Mutating an antibody Fv against a FixJ family response regulator

A lone aspartate supplies the only acidic side chain in a site made mostly of hydrophobic and uncharged polar residues. The site spans helices and loops of the target, a FixJ family two-component response regulator from Paraburkholderia. Nothing here is measured in a lab: every structure and every outcome is a computed prediction.

Target sequence: MNKQSLASDLMSSRSPSQRQPRASVSGIVWIVDDDESSRLALESLVQSLGYSTETYSLPSDYLAARASHLRTENGVLLSDVRMPGMSGLELLDRLVALGAAPPTIFVSAFPSDALRAQVQSSTAITLLDKPVDAALLKRALGNVGI

Starting antibody Fv: VH: QVQLQESGPGLVKPSETLSLTCTVSGFSVSDSSWHWVRQAPGKGLEWLGVIYTNGSTNYNTPFTSRLTISVDTSKNQFSLKLSSVTAADTAVYYCARGNFGGFAHWGQGTLVTVSS VL: EIVLTQSPDFQSVTPKEKVTITCRASQSVGVNLHWYQQKPDQSPKLLIKHASTLMSGIPSRFSGSGSGTDFTLTINSLEAEDAATYYCQQSNAYPFTFGQGTKLEIK

A model of the two together, with the target as the first chain:
């Protein structure tokens, strides 16, 4: 193997979306957010708290993955609310209908009072403002117990 | 300060439609999910269904063909219609506000008796 | 449909004792399980949401624990006013369901 090939291998090990083996019995955090910058920031934050992550840019892809019979891991859904095509609230409602809804934490930039009320009326655990505060997220994930 | 109050007839004949209204005070009916729950005399609680802010509904399985939940924003109310009732539908009916999957605000309940 | 089975169905208890009520779900509900108190001729009152979050205004002697399929409501040092029927409820899947209830009476 040449030197260029080895350097390329080392660079590729930086993938931020790579699912990490857990050092503890912590669950997985599934991140659904259509905005790449926000999605990467949330993933980095969640990983810094010691959790494994799996990210989705499309809520329909997450819904399809949960509809499959192989999602047995203990985990939390961390989802944006306003997304094109399918909102986070619609995503959660569909997951509840399938009997496949994990505990769900919503995130939103500048949520209106109306949005807060809509999230409160859902089966979600809570709503966190973006940019997400690390201490608040740690507390919310800890309260879920994964 | 959110208050819910059920209203409607206390007596309904078999085969007719049970119709109840929940009046919401201190909050906009447009800004929450709303549930109906009933309790037959001496029995446990039974969830009937929900209406969400986008107008979508979900009904408990035995009621999918008989139950309608709707919202009237002009009166700040939501309602329940249960068709083709029998004595088995005799119960106290509660309206409730959704709160992250639980029900933090309840009406006082209204007894509906289904009898000839 | 997710069946919630409470235990015991009935318990007669002395004031100041610790009371434990369990709720077992027929399949995992994660933490989407809630506890209610209902006194005679009253509407249910939400005590605890999401297994362990105590609602505002509920006395600290009430606590909840569990996740998945096995949940516990604990009353630490029972008071006479705690005589009531207690229900668990899940919101993990439609239809939402309640446990059959646990009636607590004072000896």
């Amino acid at each position: 193997m040449n030197k260029q090939s080895l350097a390329s291998d080392l660079m590729s090990s930086r993938s931020p979306s790579q699912r990490q083996p857990r050092a503890s019995v912590s669950g997985i955090v599934w991140i659904v957010d259509d905005d790449e910058s926000s999605r990467l920031a949330l993933e980095s934050l969640v990983q810094s708290l010691g959790y494994s992550t799996e990210t989705y840019s499309l809520p329909s892809d997450y819904l399809a993955a949960r509809a499959s019979h192989l999602r047995t891991e203990n985990g939390v859904l961390l989802s944006d609310v306003r997304m094109p095509g399918m909102s986070g609230l619609e995503l959660l409602d569909r997951l509840v209908a399938l009997g496949a809804a994990p505990p769900t934490i919503f995130v939103s930039a500048f949520p209106s009072d109306a949005l807060r009320a809509q999230v409160q009326s859902s089966t979600a655990i809570t709503l966190l403002d973006k940019p997400v505060d690390a201490a608040l997220l740690k507390r919310a994930l800890g309260n879920v117990g994964i | 300060q959110v208050q819910l109050q059920e209203s409607g007839p206390g007596l309904v004949k078999p085969s007719e439609t049970l119709s109840l209204t929940c009046t919401v005070s201190g909050f906009s009916v447009s800004d929450s999910s709303w549930h109906w729950v009933r309790q037959a005399p001496g029995k446990g609680l039974e969830w009937l269904g929900v209406i969400y802010t986008n107008g979508s509904t979900n009904y408990n399985t035995p009621f999918t063909s008989r139950l309608t939940i709707s919202v009237d924003t002009s009166k700040n109310q939501f309602s329940l219609k249960l068709s083709s009732v029998t004595a088995a539908d005799t119960a106290v009916y509660y309206c409730a506000r959704g709160n992250f999957g639980g029900f933090a605000h309840w009406g006082q309940g209204t007894l509906v008796t289904v009898s000839s | 449909e997710i069946v919630l089975t409470q235990s015991p169905d009935f318990q007669s208890v002395t004031p100041k004792e610790k009371v434990t009520i369990t709720c077992r779900a027929s399949q995992s509900v994660g933490v989407n399980l809630h506890w209610y108190q209902q006194k005679p001729d009253q509407s249910p009152k939400l005590l605890i949401k999401h297994a362990s979050t105590l609602m505002s205004g509920i006395p600290s002697r009430f606590s909840g624990s569990g996740s998945g399929t096995d949940f516990t409501l604990t009353i630490n040092s029972l008071e006479a006013e705690d005589a009531a029927t207690y229900y668990c409820q899940q919101s993990n899947a439609y239809p939402f369901t309640f446990g059959q209830g646990t009636k607590l009476e004072i000896k």

The prefixes H: and L: mark the binder's heavy and light chains, and residues without a prefix belong to the target. Numbering runs sequentially along each chain and follows no antibody scheme. Each step mutates the working design, the best one so far, and is compared with it.

1. Is L:V31->T likely to be harmful to binding? Yes, likely very harmful. In CDR-L1, the valine rests against the target's P103 and V144, whereas the threonine variant cannot be placed on the target reliably. Threonine has nearly the shape of valine but trades a methyl for a hydroxyl, which suggests that this hydrophobic patch takes poorly to a polar group. The valine stays.

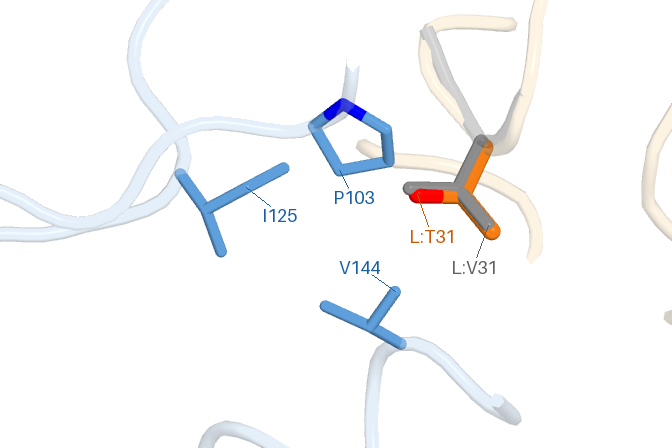
L:V31->T is overlaid on the earlier pose near P103, I125 and V144, with the old side chain in gray, the new one in orange and target residues in blue. Here and below, any dashes link polar atoms that lie close in one sampled model; the text counts only contacts that most of the models share.

2. What does H:S33->G do to predicted affinity for the target? It reduces it sharply. This CDR-H1 serine lies against S121 and hydrogen bonds to its backbone, and with glycine no dependable binding arrangement emerges. Removing the side chain and loosening the loop could both contribute. The working design is unchanged.

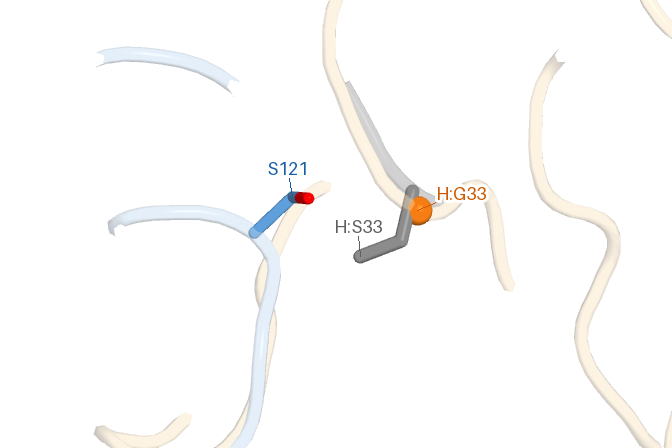
H:S33->G is shown on the earlier pose beside S121.

3. Is the interaction with the target likely to be reinforced by L:G30->Y? Yes, likely reinforced. The CDR-L1 glycine has no lasting contact with the target, while the tyrosine leans on P103. Aromatic rings sit well against proline rings, a plausible source of the gain. Elsewhere, H:F27 comes into contact with A117. The mutation joins the working design.

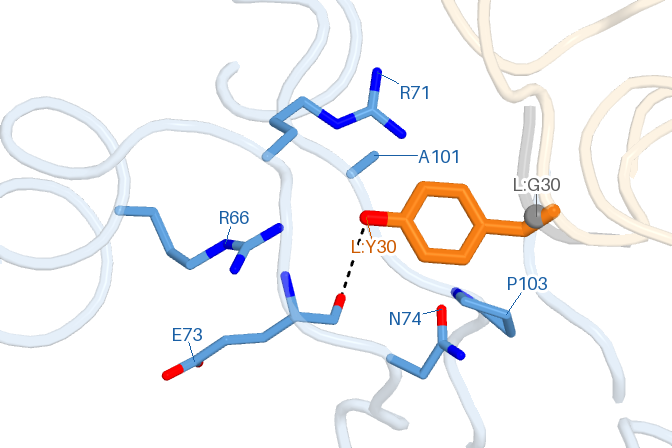
L:G30->Y is shown with R66, N74, A101 and P103 among the surrounding target residues.

4. Would H:D31->I leave the binder holding the target any differently from the working design? Yes, more weakly, by prediction. The CDR-H1 aspartate only grazes A114, A117 and Q118, and the isoleucine likewise grazes A117 and Q118. Such faint contacts do not explain the loss, though a hydrophobic side chain may be badly placed where it finds so little to bury against. The aspartate stays.

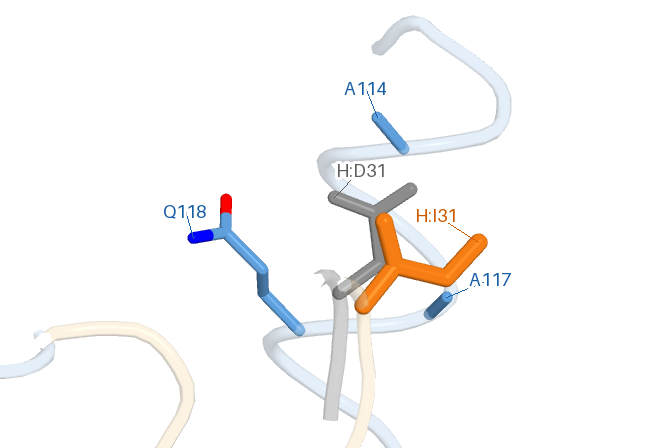
H:D31->I is shown near A114, A117 and Q118.

5. Is L:Y94->F likely to be harmful to binding? Yes, likely harmful. Either ring at this CDR-L3 position lies against V96 and A97, but only tyrosine hydrogen bonds to D93, the site's aspartate. Because the mutation removes just the hydroxyl, the lost bond is the most direct explanation. The tyrosine is kept.

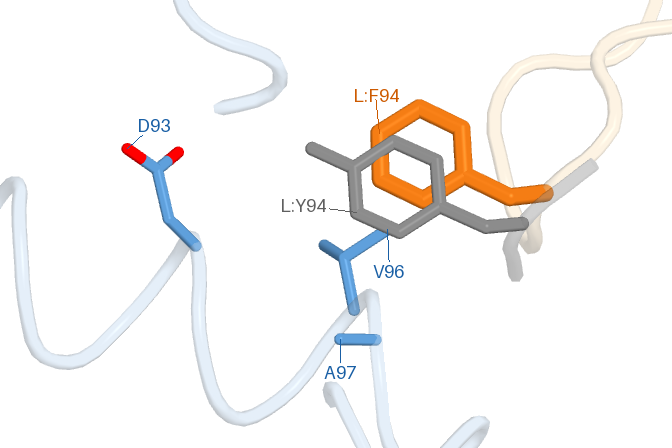
L:Y94->F is shown with D93, V96 and A97.

6. What does H:R97->Y do to predicted affinity? It reduces it greatly. The arginine, at the base of CDR-H3, only brushes A117 and Q120, yet the tyrosine variant has no trustworthy placement on the target. Those light contacts hardly account for so large a drop. Arginine's charge and flexible reach may support the loop in a way that a stiff ring cannot, and it remains in the working design.

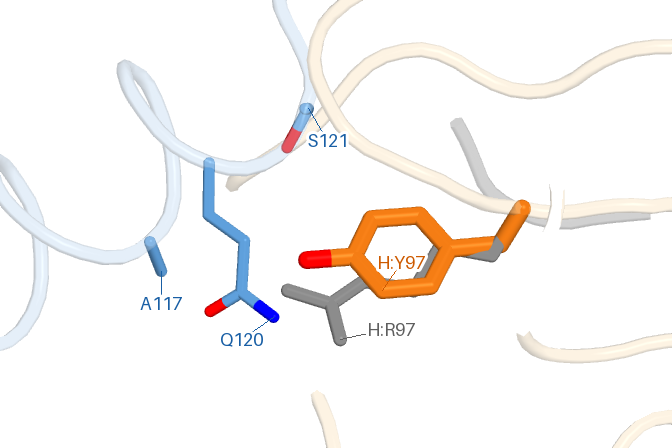
H:R97->Y is shown on the earlier pose near A117, Q120 and S121.

7. Is the interaction likely to be reinforced by H:S33->P? No, likely undermined, and severely. The serine's contact and hydrogen bond with S121 give way to a complex too uncertain to interpret. Proline, like glycine in step 2, lacks the hydroxyl, and it also removes the backbone NH and constrains the loop. Both results suggest that serine suits this spot, and it is retained.

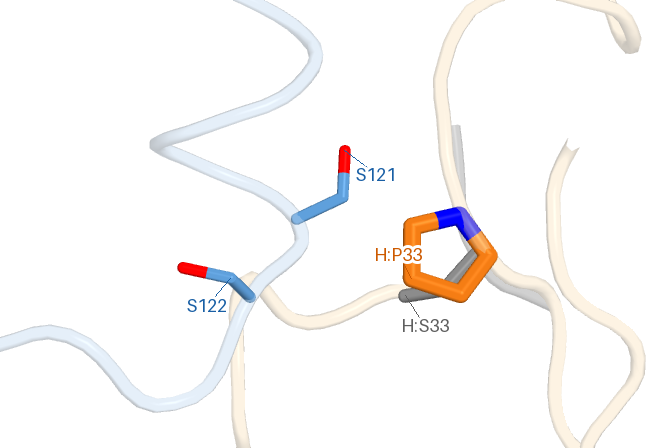
H:S33->P is shown on the earlier pose beside S121 and S122.

8. Would H:G98->L leave the binder holding the target any differently? Yes, far more strongly, by prediction. The CDR-H3 glycine scarcely reaches Q120 and S121, whereas leucine settles against S121 and S122. Elsewhere, H:D31 gains contact with A114 and a backbone-to-backbone hydrogen bond with Q118, and H:Y52 gains a hydrogen bond to D93, although H:F100 loses its backbone bond with S122. Leucine probably fills empty space and helps seat the neighboring heavy-chain loops. It is carried forward.

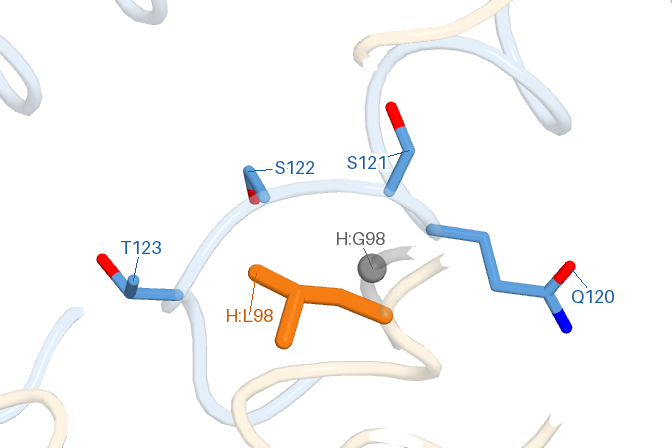
H:G98->L is shown with Q120, S121, S122 and T123.

9. Is L:V31->I likely to be harmful to binding? No, likely neutral. Isoleucine keeps the valine's contacts with P103 and V144 and also reaches I125, while L:S91 loses touch with T123. Taken with step 1, this suggests that hydrophobic character matters here and extra size adds little. The working design keeps valine.

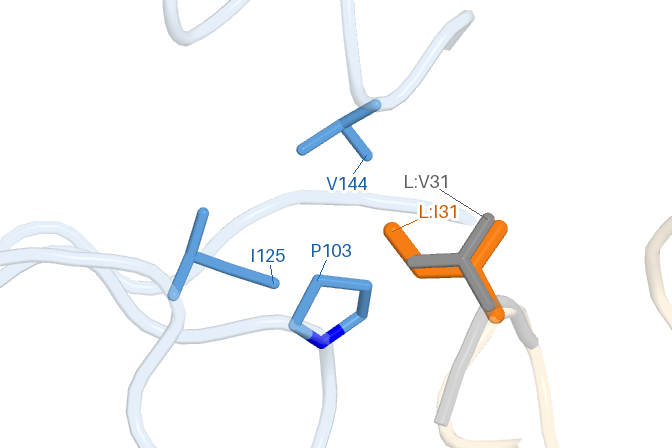
L:V31->I is shown with P103, I125 and V144.

10. What does L:N92->D do to predicted affinity? It reduces it sharply. The CDR-L3 asparagine skims V96, G99 and A101, while the aspartate holds no consistent contact and the binder shifts on the target. H:Y52 loses its hydrogen bond to D93, and H:R97 loses both a hydrogen bond to Q120 and its contact with S121. Asparagine and aspartate are close in shape, so the likely culprit is a negative charge near nonpolar side chains and backbone carbonyls. The mutation is dropped.

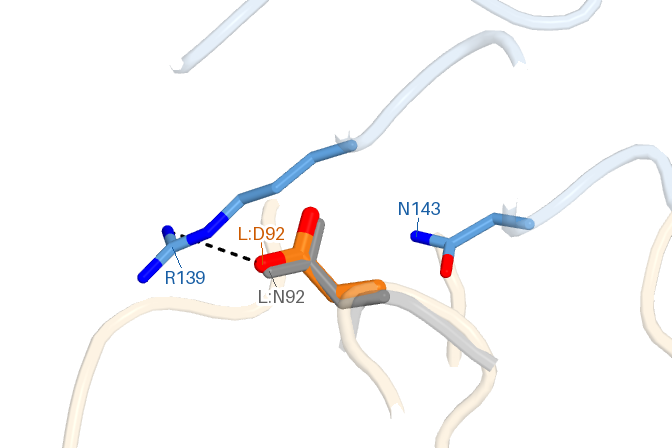
L:N92->D is shown with R139 and N143, the earlier binder being overlaid on the new pose.

11. Is the interaction likely to be reinforced by H:S33->P together with H:N99->D? No, likely undermined. In the working design, H:S33 now hydrogen bonds to S121 through its own backbone, and proline, which has no NH to donate, makes only glancing contact. In CDR-H3, the new aspartate keeps the asparagine's contact with Q120 and adds a hydrogen bond to it. Meanwhile H:D31 loses its hold on A114 and Q118, and H:T53 parts from Q118. Step 7 makes proline the stronger suspect, though this pairing cannot separate the effects. Neither mutation is kept.

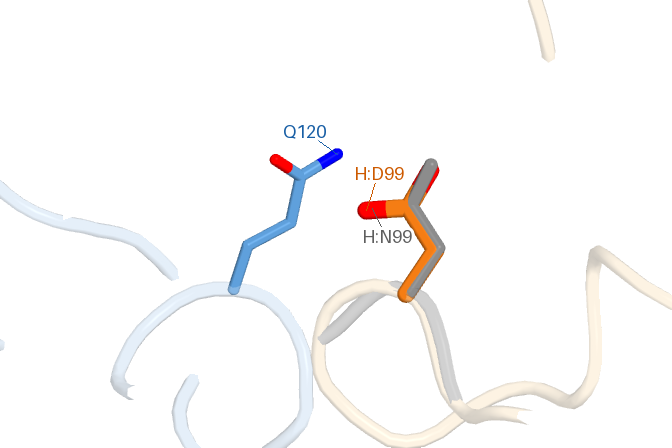
H:N99->D is shown beside Q120.

12. Would H:Y52->L with L:N32->M leave the binder holding the target any differently? Yes, more strongly, by prediction. In CDR-H2, leucine stays against D93 but gives up the tyrosine's hydrogen bond, and H:N58 forms one to D93 instead. In CDR-L1, the asparagine only brushes A101, T123 and I125, whereas methionine fits against T123 and I125, and L:S91 loses its contact with T123. A flexible nonpolar side chain plausibly suits the surface around I125, but neither mutation is tested alone, so the credit belongs to the pair. Both enter the working design.

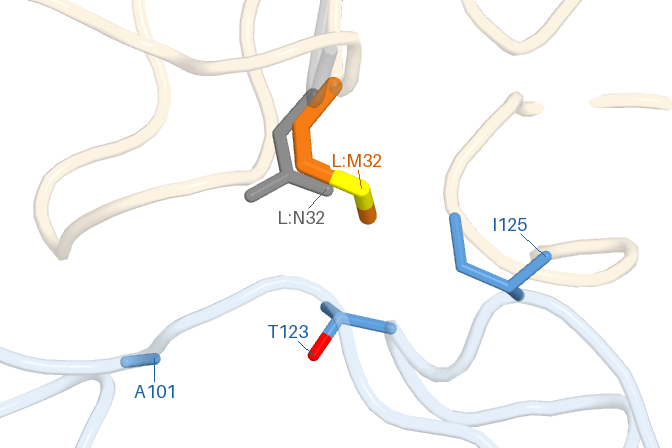
L:N32->M is shown with A101, T123 and I125.

13. Are H:N99->D and L:N92->H together likely to be harmful to binding? No, likely neutral. Where L:N92 skims V96 and A101, histidine rests on A101 and hydrogen bonds to the backbone of G99 and A101. H:D99 again adds a hydrogen bond to Q120 and H:F100 reaches L127, but H:R97 loses its bond to Q120. That glutamine may simply be swapping partners, and new hydrogen bonds must also repay the cost of displacing water. Neither mutation is adopted.

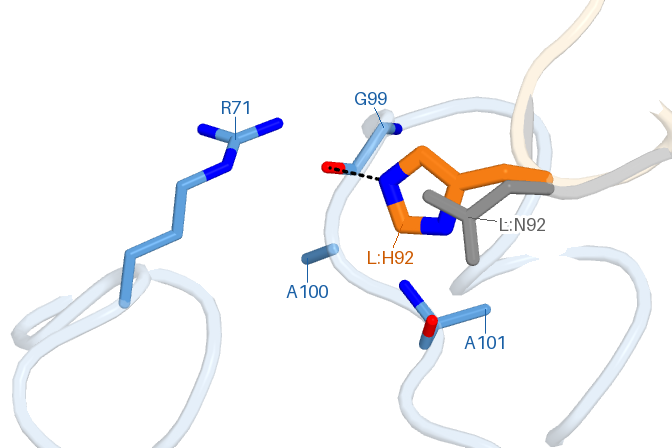
L:N92->H is shown with R71, G99, A100 and A101.

14. What does H:F100->N do to predicted affinity? It leaves it about where it is. The CDR-H3 phenylalanine nestles among V119, Q120, A124, I125 and T126. Asparagine still meets Q120, A124 and I125, preserves the backbone-to-backbone bond with Q120, and adds hydrogen bonds to the backbone of V119 and A124. The pocket offers backbone polar groups as well as nonpolar surface, so these bonds seem to make up for the missing ring. The phenylalanine stays.

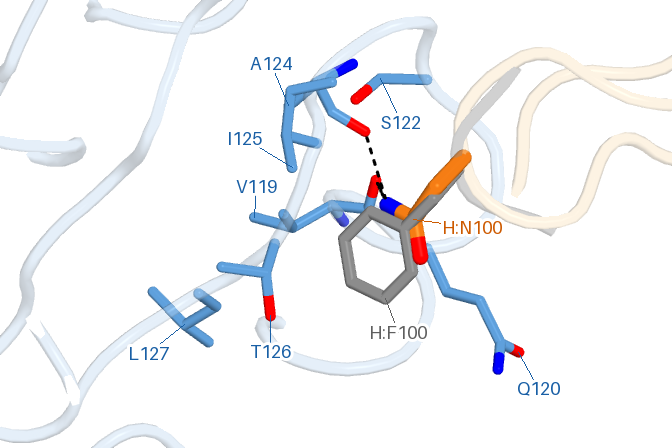
H:F100->N is shown among target residues including V119, Q120, A124, I125 and T126.

15. Is the interaction likely to be reinforced by H:F27->I? No, likely left as is. The CDR-H1 phenylalanine touches A117, and the shorter isoleucine makes no persistent contact with the target. The A117 contact, which appears in step 3, therefore seems to contribute little at this point. The working design is unchanged.

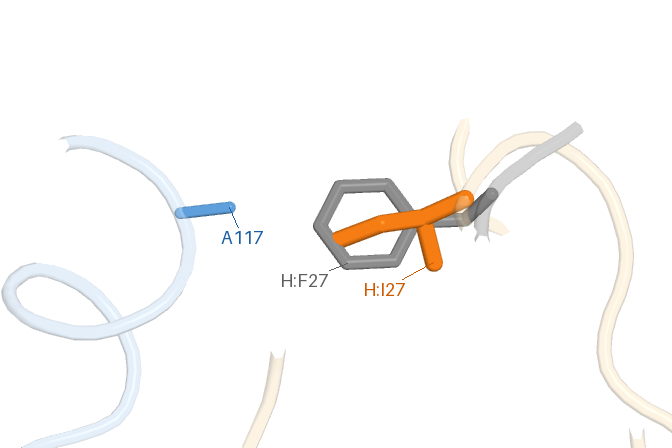
H:F27->I is shown near A117.

16. Would H:S32->G with H:N99->D leave the binder holding the target any differently? No, essentially no differently, by prediction. In CDR-H1, the serine hardly meets S121, and glycine is just as marginal against Q118 and S121. As in step 13, H:D99 gains a hydrogen bond to Q120 while H:R97 loses its own, and H:F100 reaches L127. The repeat supports the idea of an even trade at Q120. Neither mutation is carried forward.

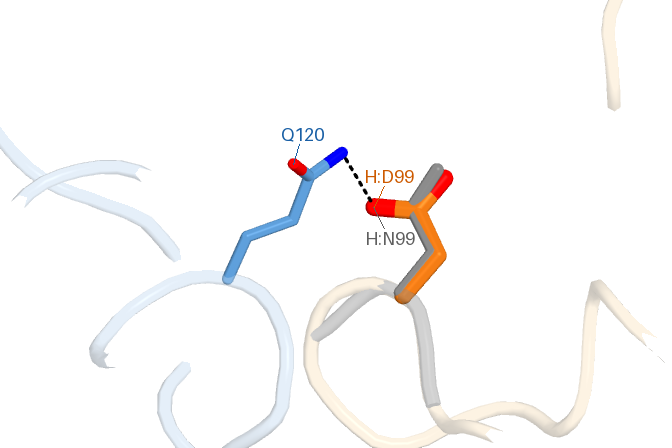
H:N99->D is shown next to Q120.

17. Is L:N92->A likely to be harmful to binding? No, likely neutral. Alanine skims V96 and A101 just as asparagine does, so the amide appears dispensable. This strengthens the inference that the loss in step 10 comes from introducing a negative charge. The asparagine stays.

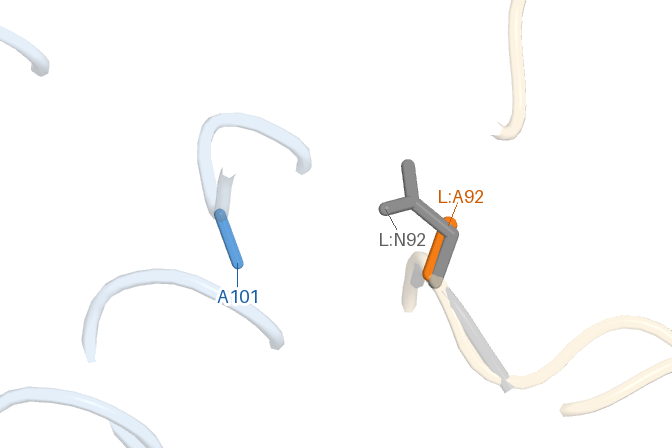
L:N92->A is shown beside A101.

The best design of the series is the one from step 12, which carries L:G30->Y, H:G98->L, H:Y52->L and L:N32->M. It is predicted to bind far better than the start, and its interface is modelled with confidence.

Final sequence: VH: QVQLQESGPGLVKPSETLSLTCTVSGFSVSDSSWHWVRQAPGKGLEWLGVILTNGSTNYNTPFTSRLTISVDTSKNQFSLKLSSVTAADTAVYYCARLNFGGFAHWGQGTLVTVSS VL: EIVLTQSPDFQSVTPKEKVTITCRASQSVYVMLHWYQQKPDQSPKLLIKHASTLMSGIPSRFSGSGSGTDFTLTINSLEAEDAATYYCQQSNAYPFTFGQGTKLEIK

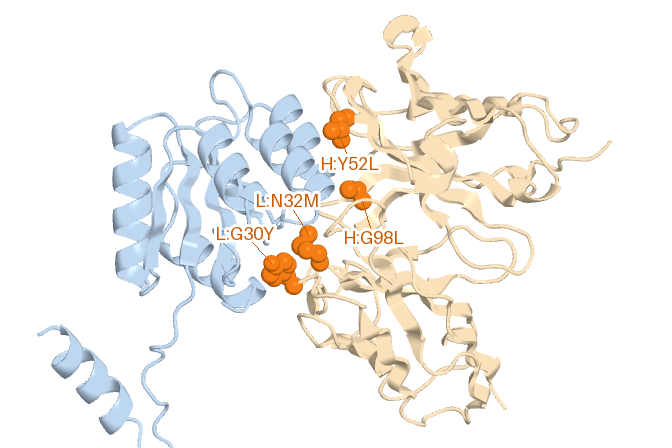
The whole final complex is shown with the target in pale blue, the binder in pale orange and the side chains that differ from the start as orange spheres.

The predictions favor a binder whose heavy chain follows the target from A117 to T126. In CDR-H3, they favor leucine over glycine at H:98, against S121, and arginine at H:97, which hydrogen bonds to A117 and Q120 in the final design. Backbone bonds from H:F100 and H:G101 tie the loop to Q120 and S122, and H:100 accepts either an aromatic ring or a hydrogen-bonding amide. In CDR-H1, serine is preferred at H:33 and aspartate at H:31.

On the light chain, the predictions favor covering P103, T123, I125 and V144 with largely nonpolar side chains: tyrosine at L:30, valine or isoleucine at L:31, and methionine at L:32, the last assessed only together with leucine at H:52. For D93 they favor a hydrogen bond donor, with the clearest evidence for the hydroxyl of L:Y94. The mutations tried at H:27, H:32 and H:99 show no net benefit, though the latter two positions are changed only in combinations.

The predictions argue against a polar threonine at L:31, a negative charge at L:92, removal of the hydroxyl at L:94, isoleucine at H:31, glycine or proline at H:33, and tyrosine in place of the arginine at H:97.